# Nanobody changes at the surface of a NIPSNAP family protein

## The starting complex

The target was a NIPSNAP family protein from Aetokthonos hydrillicola, or possibly one domain of it, and the binder was a 116-residue nanobody. All structures were models, and each gain, loss or retention of binding was assessed by computation rather than experiment.

Target sequence: MKYFATVWSNYDSNHTALLARFQNHTLQIWEKHGIRQAGFWTTLIGESNQQLTYMLAWDSMADREERWNAFLADPEWIAIRNETEKNGQLVRNISNSLLAPTAFSSVK

Starting nanobody: EVKLVESGGGLVQPGGSLRLSCAASGSINIFGPIGWYRQTPGKQRDLVADITRYGRIYYGDSVKGRFTISRDNTKNTVYLQMNSLKPEDTAVYYCYGYILLKGDYWGQGTQVTVSS

Computed backbone of the complex, before any changes:
Amino acid sequence: MKYFATVWSNYDSNHTALLARFQNHTLQIWEKHGIRQAGFWTTLIGESNQQLTYMLAWDSMADREERWNAFLADPEWIAIRNETEKNGQLVRNISNSLLAPTAFSSVK
Amino acid sequence: EVKLVESGGGLVQPGGSLRLSCAASGSINIFGPIGWYRQTPGKQRDLVADITRYGRIYYGDSVKGRFTISRDNTKNTVYLQMNSLKPEDTAVYYCYGYILLKGDYWGQGTQVTVSS
Repeated sequence: MKYFATVWSNYDSNHTALLARFQNHTLQIWEKHGIRQAGFWTTLIGESNQQLTYMLAWDSMADREERWNAFLADPEWIAIRNETEKNGQLVRNISNSLLAPTAFSSVK
Repeated sequence: EVKLVESGGGLVQPGGSLRLSCAASGSINIFGPIGWYRQTPGKQRDLVADITRYGRIYYGDSVKGRFTISRDNTKNTVYLQMNSLKPEDTAVYYCYGYILLKGDYWGQGTQVTVSS
């Protein structure tokens, strides 16, 4: 069964730096751990124009726990996070949801 | 043109073994994860195992300790060694790969039947 995690991030001043880290580093490191994205969106109309929204695809709760914890502990990721945030955090807030697709969803 | 082709399915008695192969039409290093899903009639496909191009391996809970996934980069092939097979392992097994920014790739499936 496939699950989707919606992650919402909000930050005031480093939106460009966050996007660059995803494009140049985070997405590649996620491939090391088999973490699959289901989409990335910036906000045109909504609560904040600094909001980045993305979805990740998981096969189960155990799958998410195993792969996500491996990513967070990855020395390559830790080094990139520390370097890119040496002058301040890129992410202030994370809102997180775990979603199951409906039978009529185009994305399952 | 990216293609994945499974082989090695068949009928086996409980407790038996089978080895599945998935041959890619090109380098398997283009896939982040590549591996196996299985599907029984009326159910969604479930993860059996995958392996990343960096060698990291993940298993579904029901197959841990019984199945072993491996890859051979010179043959661009991923293998699933299935030991201690049970009737509940009966399914169509699909080779699956994910390519960043391109999406999901599926084989045609191979039937595995575990029956007395």

Residues are numbered sequentially along each chain, without an antibody numbering scheme. The nanobody sat against a target helix bearing L27, E31, K32 and H33, the loop that follows it, and a second stretch around D59 to R67. In CDR2, T52, Y54, R56 and Y58 gathered around target K32 and H33, while D50 and R53 formed salt bridges with target R67 and E31, respectively. CDR3 covered target L27, E31 and R36, and P33 of CDR1 rested on target G34 and R36. Framework residues reached target M1 and D59.

Each mutant was made from, and compared with, the current lead, initially this design. All changes were in the nanobody.

## CDR2 and its neighbouring loops

D50->W, in CDR2, was predicted to weaken binding severely. The aspartate had formed a salt bridge with target R67, and the mutant could not be placed reliably on the target. Tryptophan lacks the complementary charge and needs far more room, either of which could account for the loss.

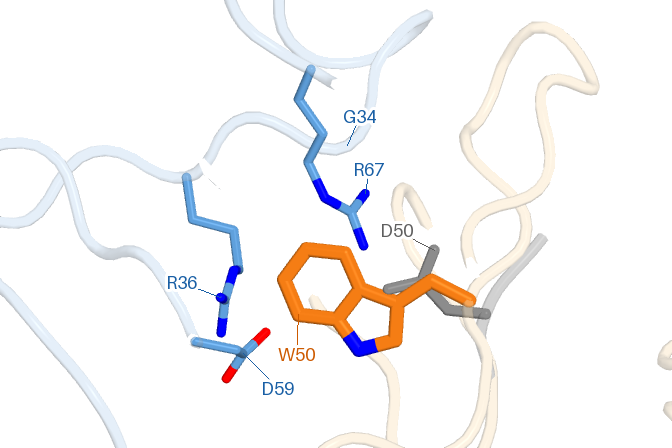
D50->W overlaid on the earlier pose near target R36, D59 and R67, with the old side chain gray, the new one orange and target residues blue. The close-ups each come from a single predicted structure, whose polar contacts are dashed; the text follows the consensus of the predictions, so the two can differ.

The predicted effect of P33->D + L100->K was strongly negative. P33 in CDR1 had rested on target G34 and R36, while L100 in CDR3 had lain against target L27 and E31. No dependable pose emerged, even though each new charge was opposite to that of a nearby target residue. The two changes could not be assessed separately.

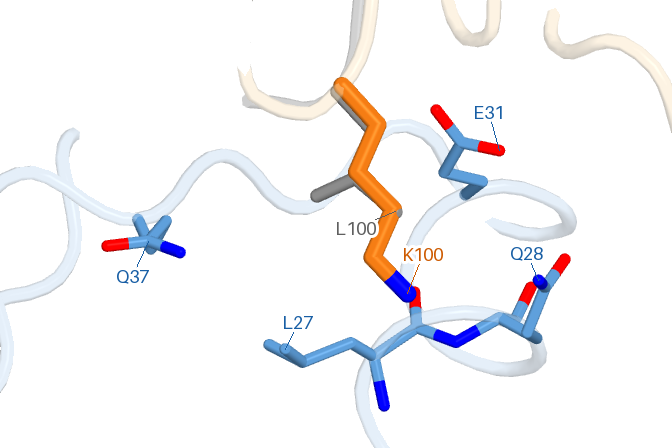
L100->K overlaid on the earlier pose near target L27, E31 and Q37.

T52->E + R56->Y, both in CDR2, was predicted to be very harmful. T52 had hydrogen-bonded to the backbone of target K32 and fitted against target K32 and H33, and R56 had also touched that histidine. The mutant's position was left uncertain. A longer, charged glutamate may fit poorly where threonine met the backbone, although the tyrosine could also have contributed.

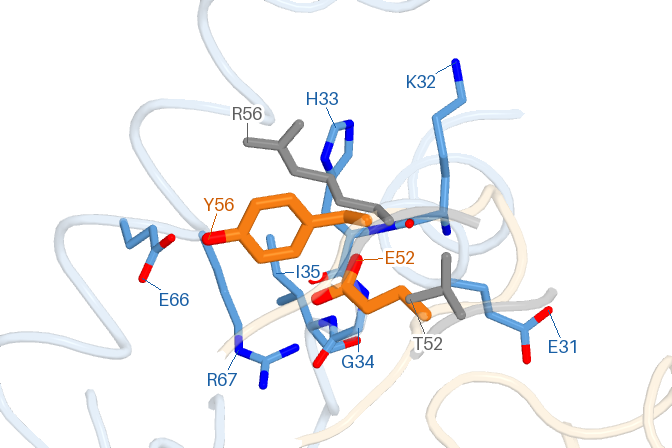
T52->E + R56->Y overlaid on the earlier pose near target K32 and H33.

R56->I was predicted to strengthen binding, and this mutant became the current lead. The arginine had leaned on target H33, whereas isoleucine settled against target K32. A nonpolar side chain plausibly suits the hydrocarbon stem of that lysine, and it avoids placing a second positive charge nearby.

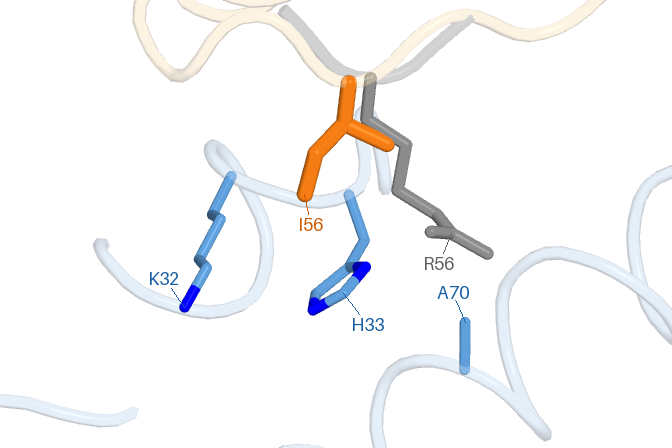
R56->I beside target K32 and H33.

Y54->D, also in CDR2, was predicted to weaken binding greatly. The tyrosine had lain against target K32, and with aspartate the model found no convincing arrangement. An acid beside a lysine might have seemed favorable, and the contacts did not explain the result. The cost of stripping water from a carboxylate is one possibility.

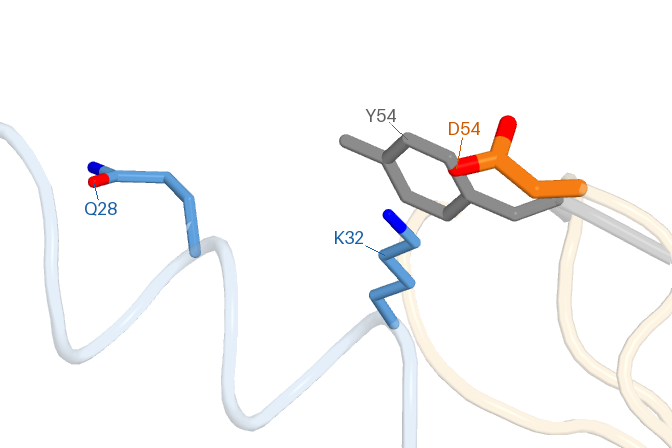
Y54->D overlaid on the earlier pose near target Q28 and K32.

For P33->F + I56->K, the predicted effect was negative. In CDR1, the proline had been touching target G34, and phenylalanine extended that contact to target R36. In CDR2, lysine shifted from target K32 to H33, where the original arginine had sat. The return of a positive charge may have undone the earlier gain, but the phenylalanine's share was unknown.

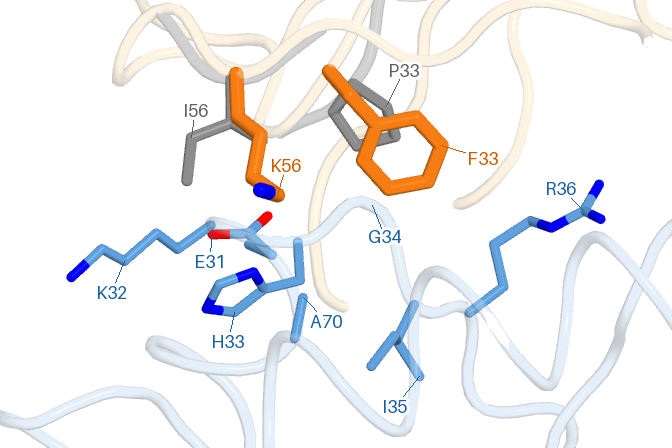
P33->F + I56->K beside target K32, H33, G34 and R36.

## CDR3 and the surface around target E31

Y98->W + L100->R, both in CDR3, was predicted to be helpful, and the pair joined I56 in the current lead. Y98 had contacted target R36, while the larger tryptophan spread across target E31, R36 and Q37. R100 kept the leucine's packing against target L27 and E31, and formed a salt bridge with that glutamate in place of a backbone hydrogen bond. Elsewhere, nanobody P33 regained target R36 and framework K64 paired with target E66. This mutant alone could not show which change mattered more.

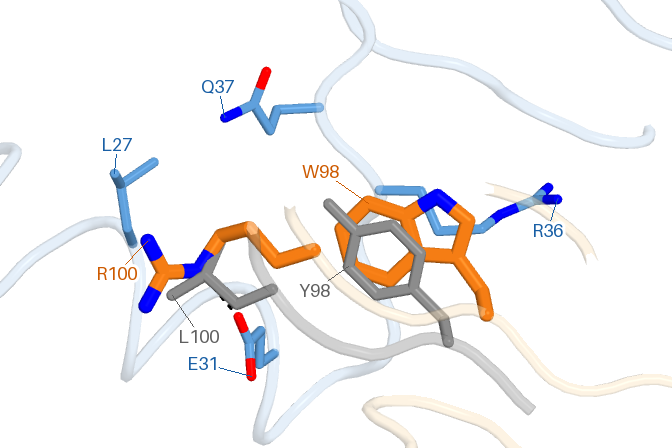
Y98->W + L100->R beside target L27, E31, R36 and Q37.

The reversion W98->Y was predicted to weaken binding. Tyrosine stayed on target R36 and hydrogen-bonded to the backbone of target Q37, but it gave up the packing against target E31 and Q37. A salt bridge between nanobody D104 and target K2 also disappeared. Because R100 was retained, the comparison showed that tryptophan itself contributed, probably through its broader ring surface.

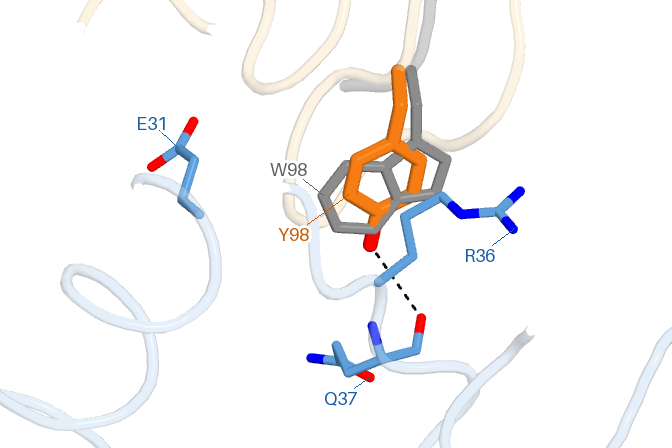
W98->Y beside target E31, R36 and Q37.

L101->G, in CDR3, was predicted to be harmless. The leucine had only grazed target Q37, and glycine made no persistent contact. This side chain apparently added little, and with no gain from its removal, the current lead was kept.

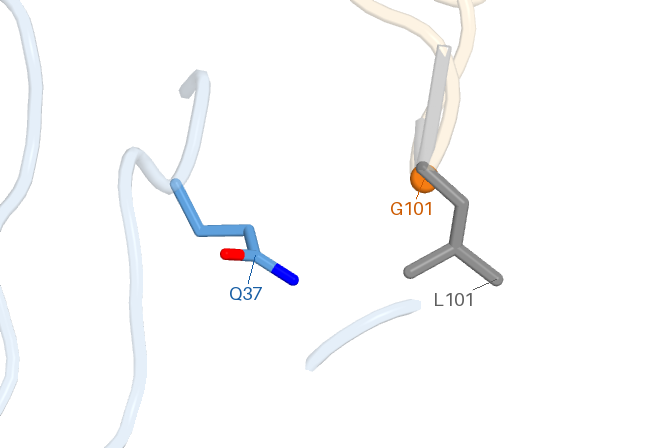
L101->G near target Q37.

Y54->A + R100->N had an essentially neutral predicted effect and was not carried forward. In CDR2, alanine still touched target K32. In CDR3, asparagine lay against target Q37, giving up the arginine's contact with target L27 and its salt bridge with target E31. Nanobody Y58 also lost target D63, and nanobody K64 lost target E66. The contacts did not explain this tolerance. Unless the changes offset each other, neither the ring at 54 nor the charge at 100 was essential.

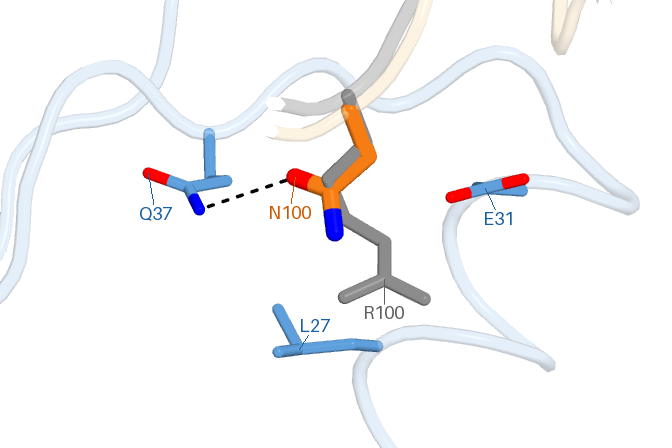
R100->N beside target L27, E31 and Q37.

## Across the three loops, from target K32 to R67

G32->N + I56->V was predicted to be harmful. The CDR1 glycine had scarcely reached target E31, whereas asparagine hydrogen-bonded to its backbone. Valine in CDR2 remained on target K32. Nanobody Y54 gained contact with target E31, but W98 lost its packing there, and R100 lost its packing on target L27 and E31. The new hydrogen bond may have come at the expense of CDR3's fit, though neither change was tested alone.

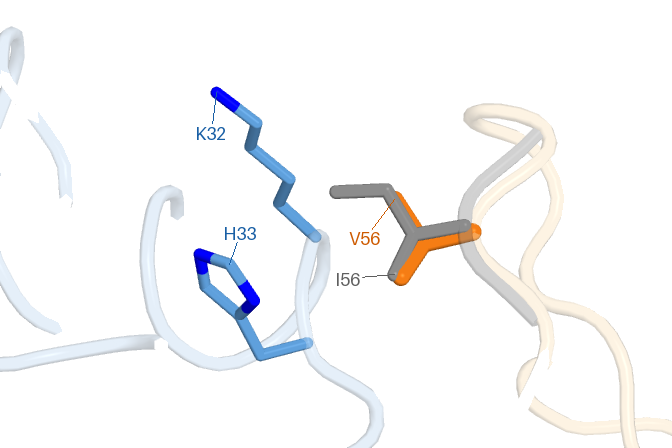
I56->V beside target K32 and H33.

The CDR2 pair T52->E + Y54->F was predicted to weaken binding sharply. Both original residues had contacted target K32, the threonine through a hydrogen bond to its backbone, and the mutant had no well-defined pose. Phenylalanine removes only a hydroxyl from tyrosine, and both mutants carrying E52 fared very poorly. Glutamate was therefore the likelier cause, although it was never isolated.

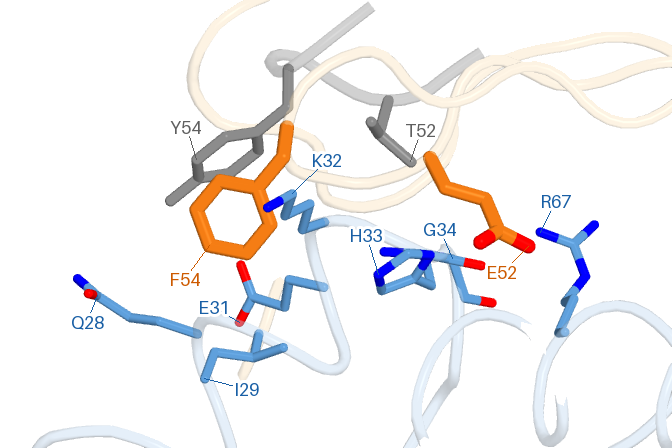
T52->E + Y54->F overlaid on the earlier pose near target E31, K32 and H33.

Y96->W, at the base of CDR3, was predicted to leave binding about the same. Tyrosine's hydrogen bond to target R36 gave way to tryptophan packing against that arginine. Nanobody Q44 and D104 lost their contacts with target M1 and K2, respectively. The larger ring may have compensated for these losses, and the current lead kept Y96.

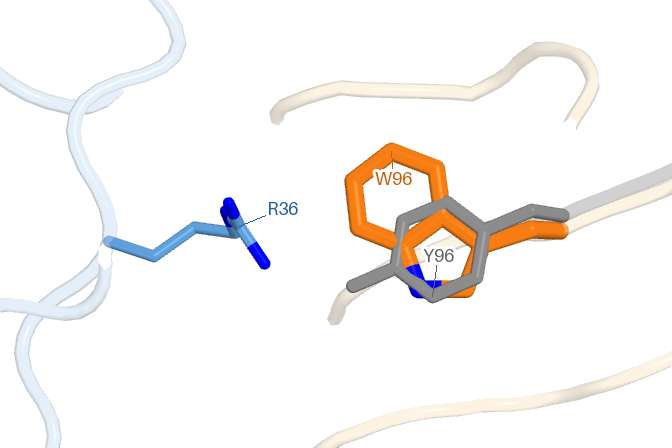
Y96->W beside target R36.

Y58->D + W98->Y had a strongly negative predicted effect. Y58 in CDR2 had lain across target D63, E66 and R67, and W98 in CDR3 across target E31, R36 and Q37. The mutant yielded no trustworthy pose. Since W98->Y alone had been less damaging, the aspartate probably added to the harm, by removing a ring and bringing a negative charge near two target acids.

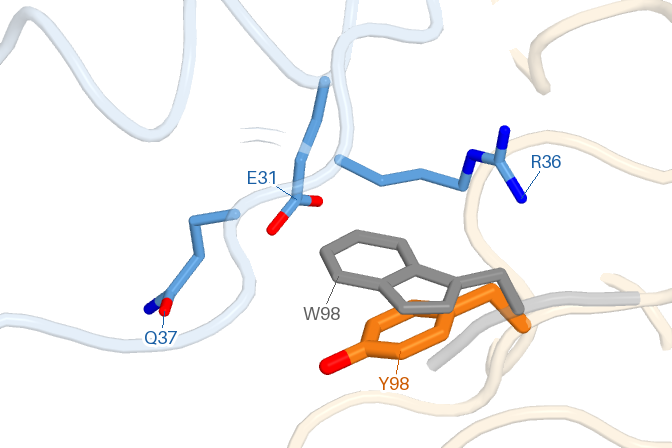
W98->Y overlaid on the earlier pose near target E31, R36 and Q37.

R100->W, in CDR3, was predicted to be harmful. Tryptophan kept contact with target L27 and reached target Q37, but both the packing and the salt bridge with target E31 were lost. Nanobody W98 also came away from that glutamate. Given the earlier tolerance of asparagine, a bulky ring disturbing its neighbour seemed a better explanation than the lost charge alone.

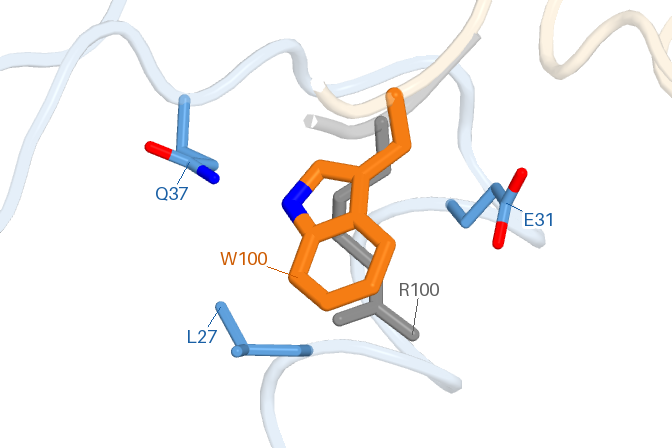
R100->W beside target L27, E31 and Q37.

Y58->N, in CDR2, was predicted to weaken binding substantially. Tyrosine had spanned target D63, E66 and R67, whereas asparagine reached only the arginine. Because asparagine is uncharged, the result suggested that the ring's coverage of this helix mattered in its own right, consistent with the mutant carrying D58.

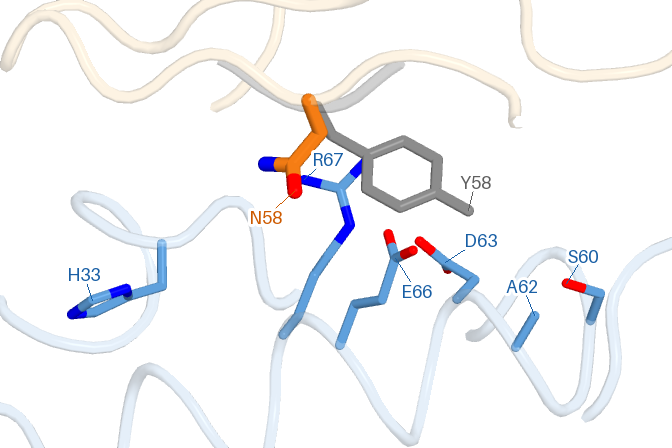
Y58->N beside target D63, E66 and R67.

## The resulting interface

The best design overall carried R56->I + Y98->W + L100->R. It was predicted to bind more strongly than the starting nanobody, with moderate confidence in the modelled interface.

Final nanobody: EVKLVESGGGLVQPGGSLRLSCAASGSINIFGPIGWYRQTPGKQRDLVADITRYGIIYYGDSVKGRFTISRDNTKNTVYLQMNSLKPEDTAVYYCYGWIRLKGDYWGQGTQVTVSS

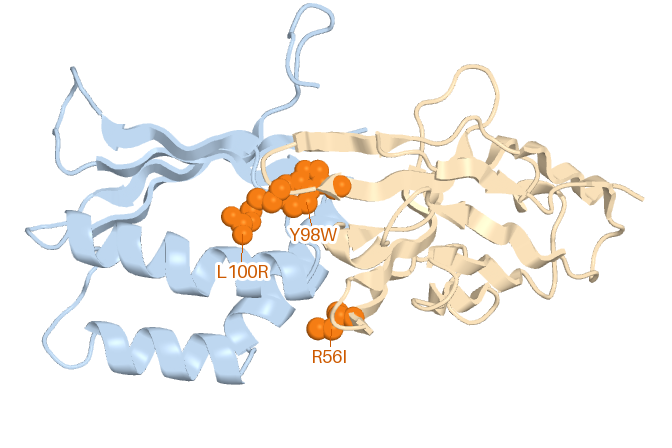
The final complex, with the target pale blue, the nanobody pale orange and the side chains that differ from the start shown as orange spheres.

The predictions favored an acid at nanobody position 50 to pair with target R67, and tyrosine at 58 to cover target D63, E66 and R67. Beside target K32, they favored nonpolar isoleucine at nanobody position 56 and, less certainly, the small hydrogen-bonding threonine at 52. Across target E31, R36 and Q37, they preferred tryptophan to tyrosine at nanobody position 98.

Other nanobody positions allowed more latitude. Arginine suited 100, although asparagine there was tolerated together with alanine at 54. Either tyrosine or tryptophan served at 96, and the side chain at 101 was dispensable.

The predictions argued against tryptophan at nanobody positions 50 and 100, small polar residues at 58, aspartate at 54, and probably glutamate at 52 or a positive charge at 56. Overall, they favored keeping the existing pairing with target R67 and packing closely against the target's long charged side chains, while an opposite charge placed nearby was no guarantee of improvement.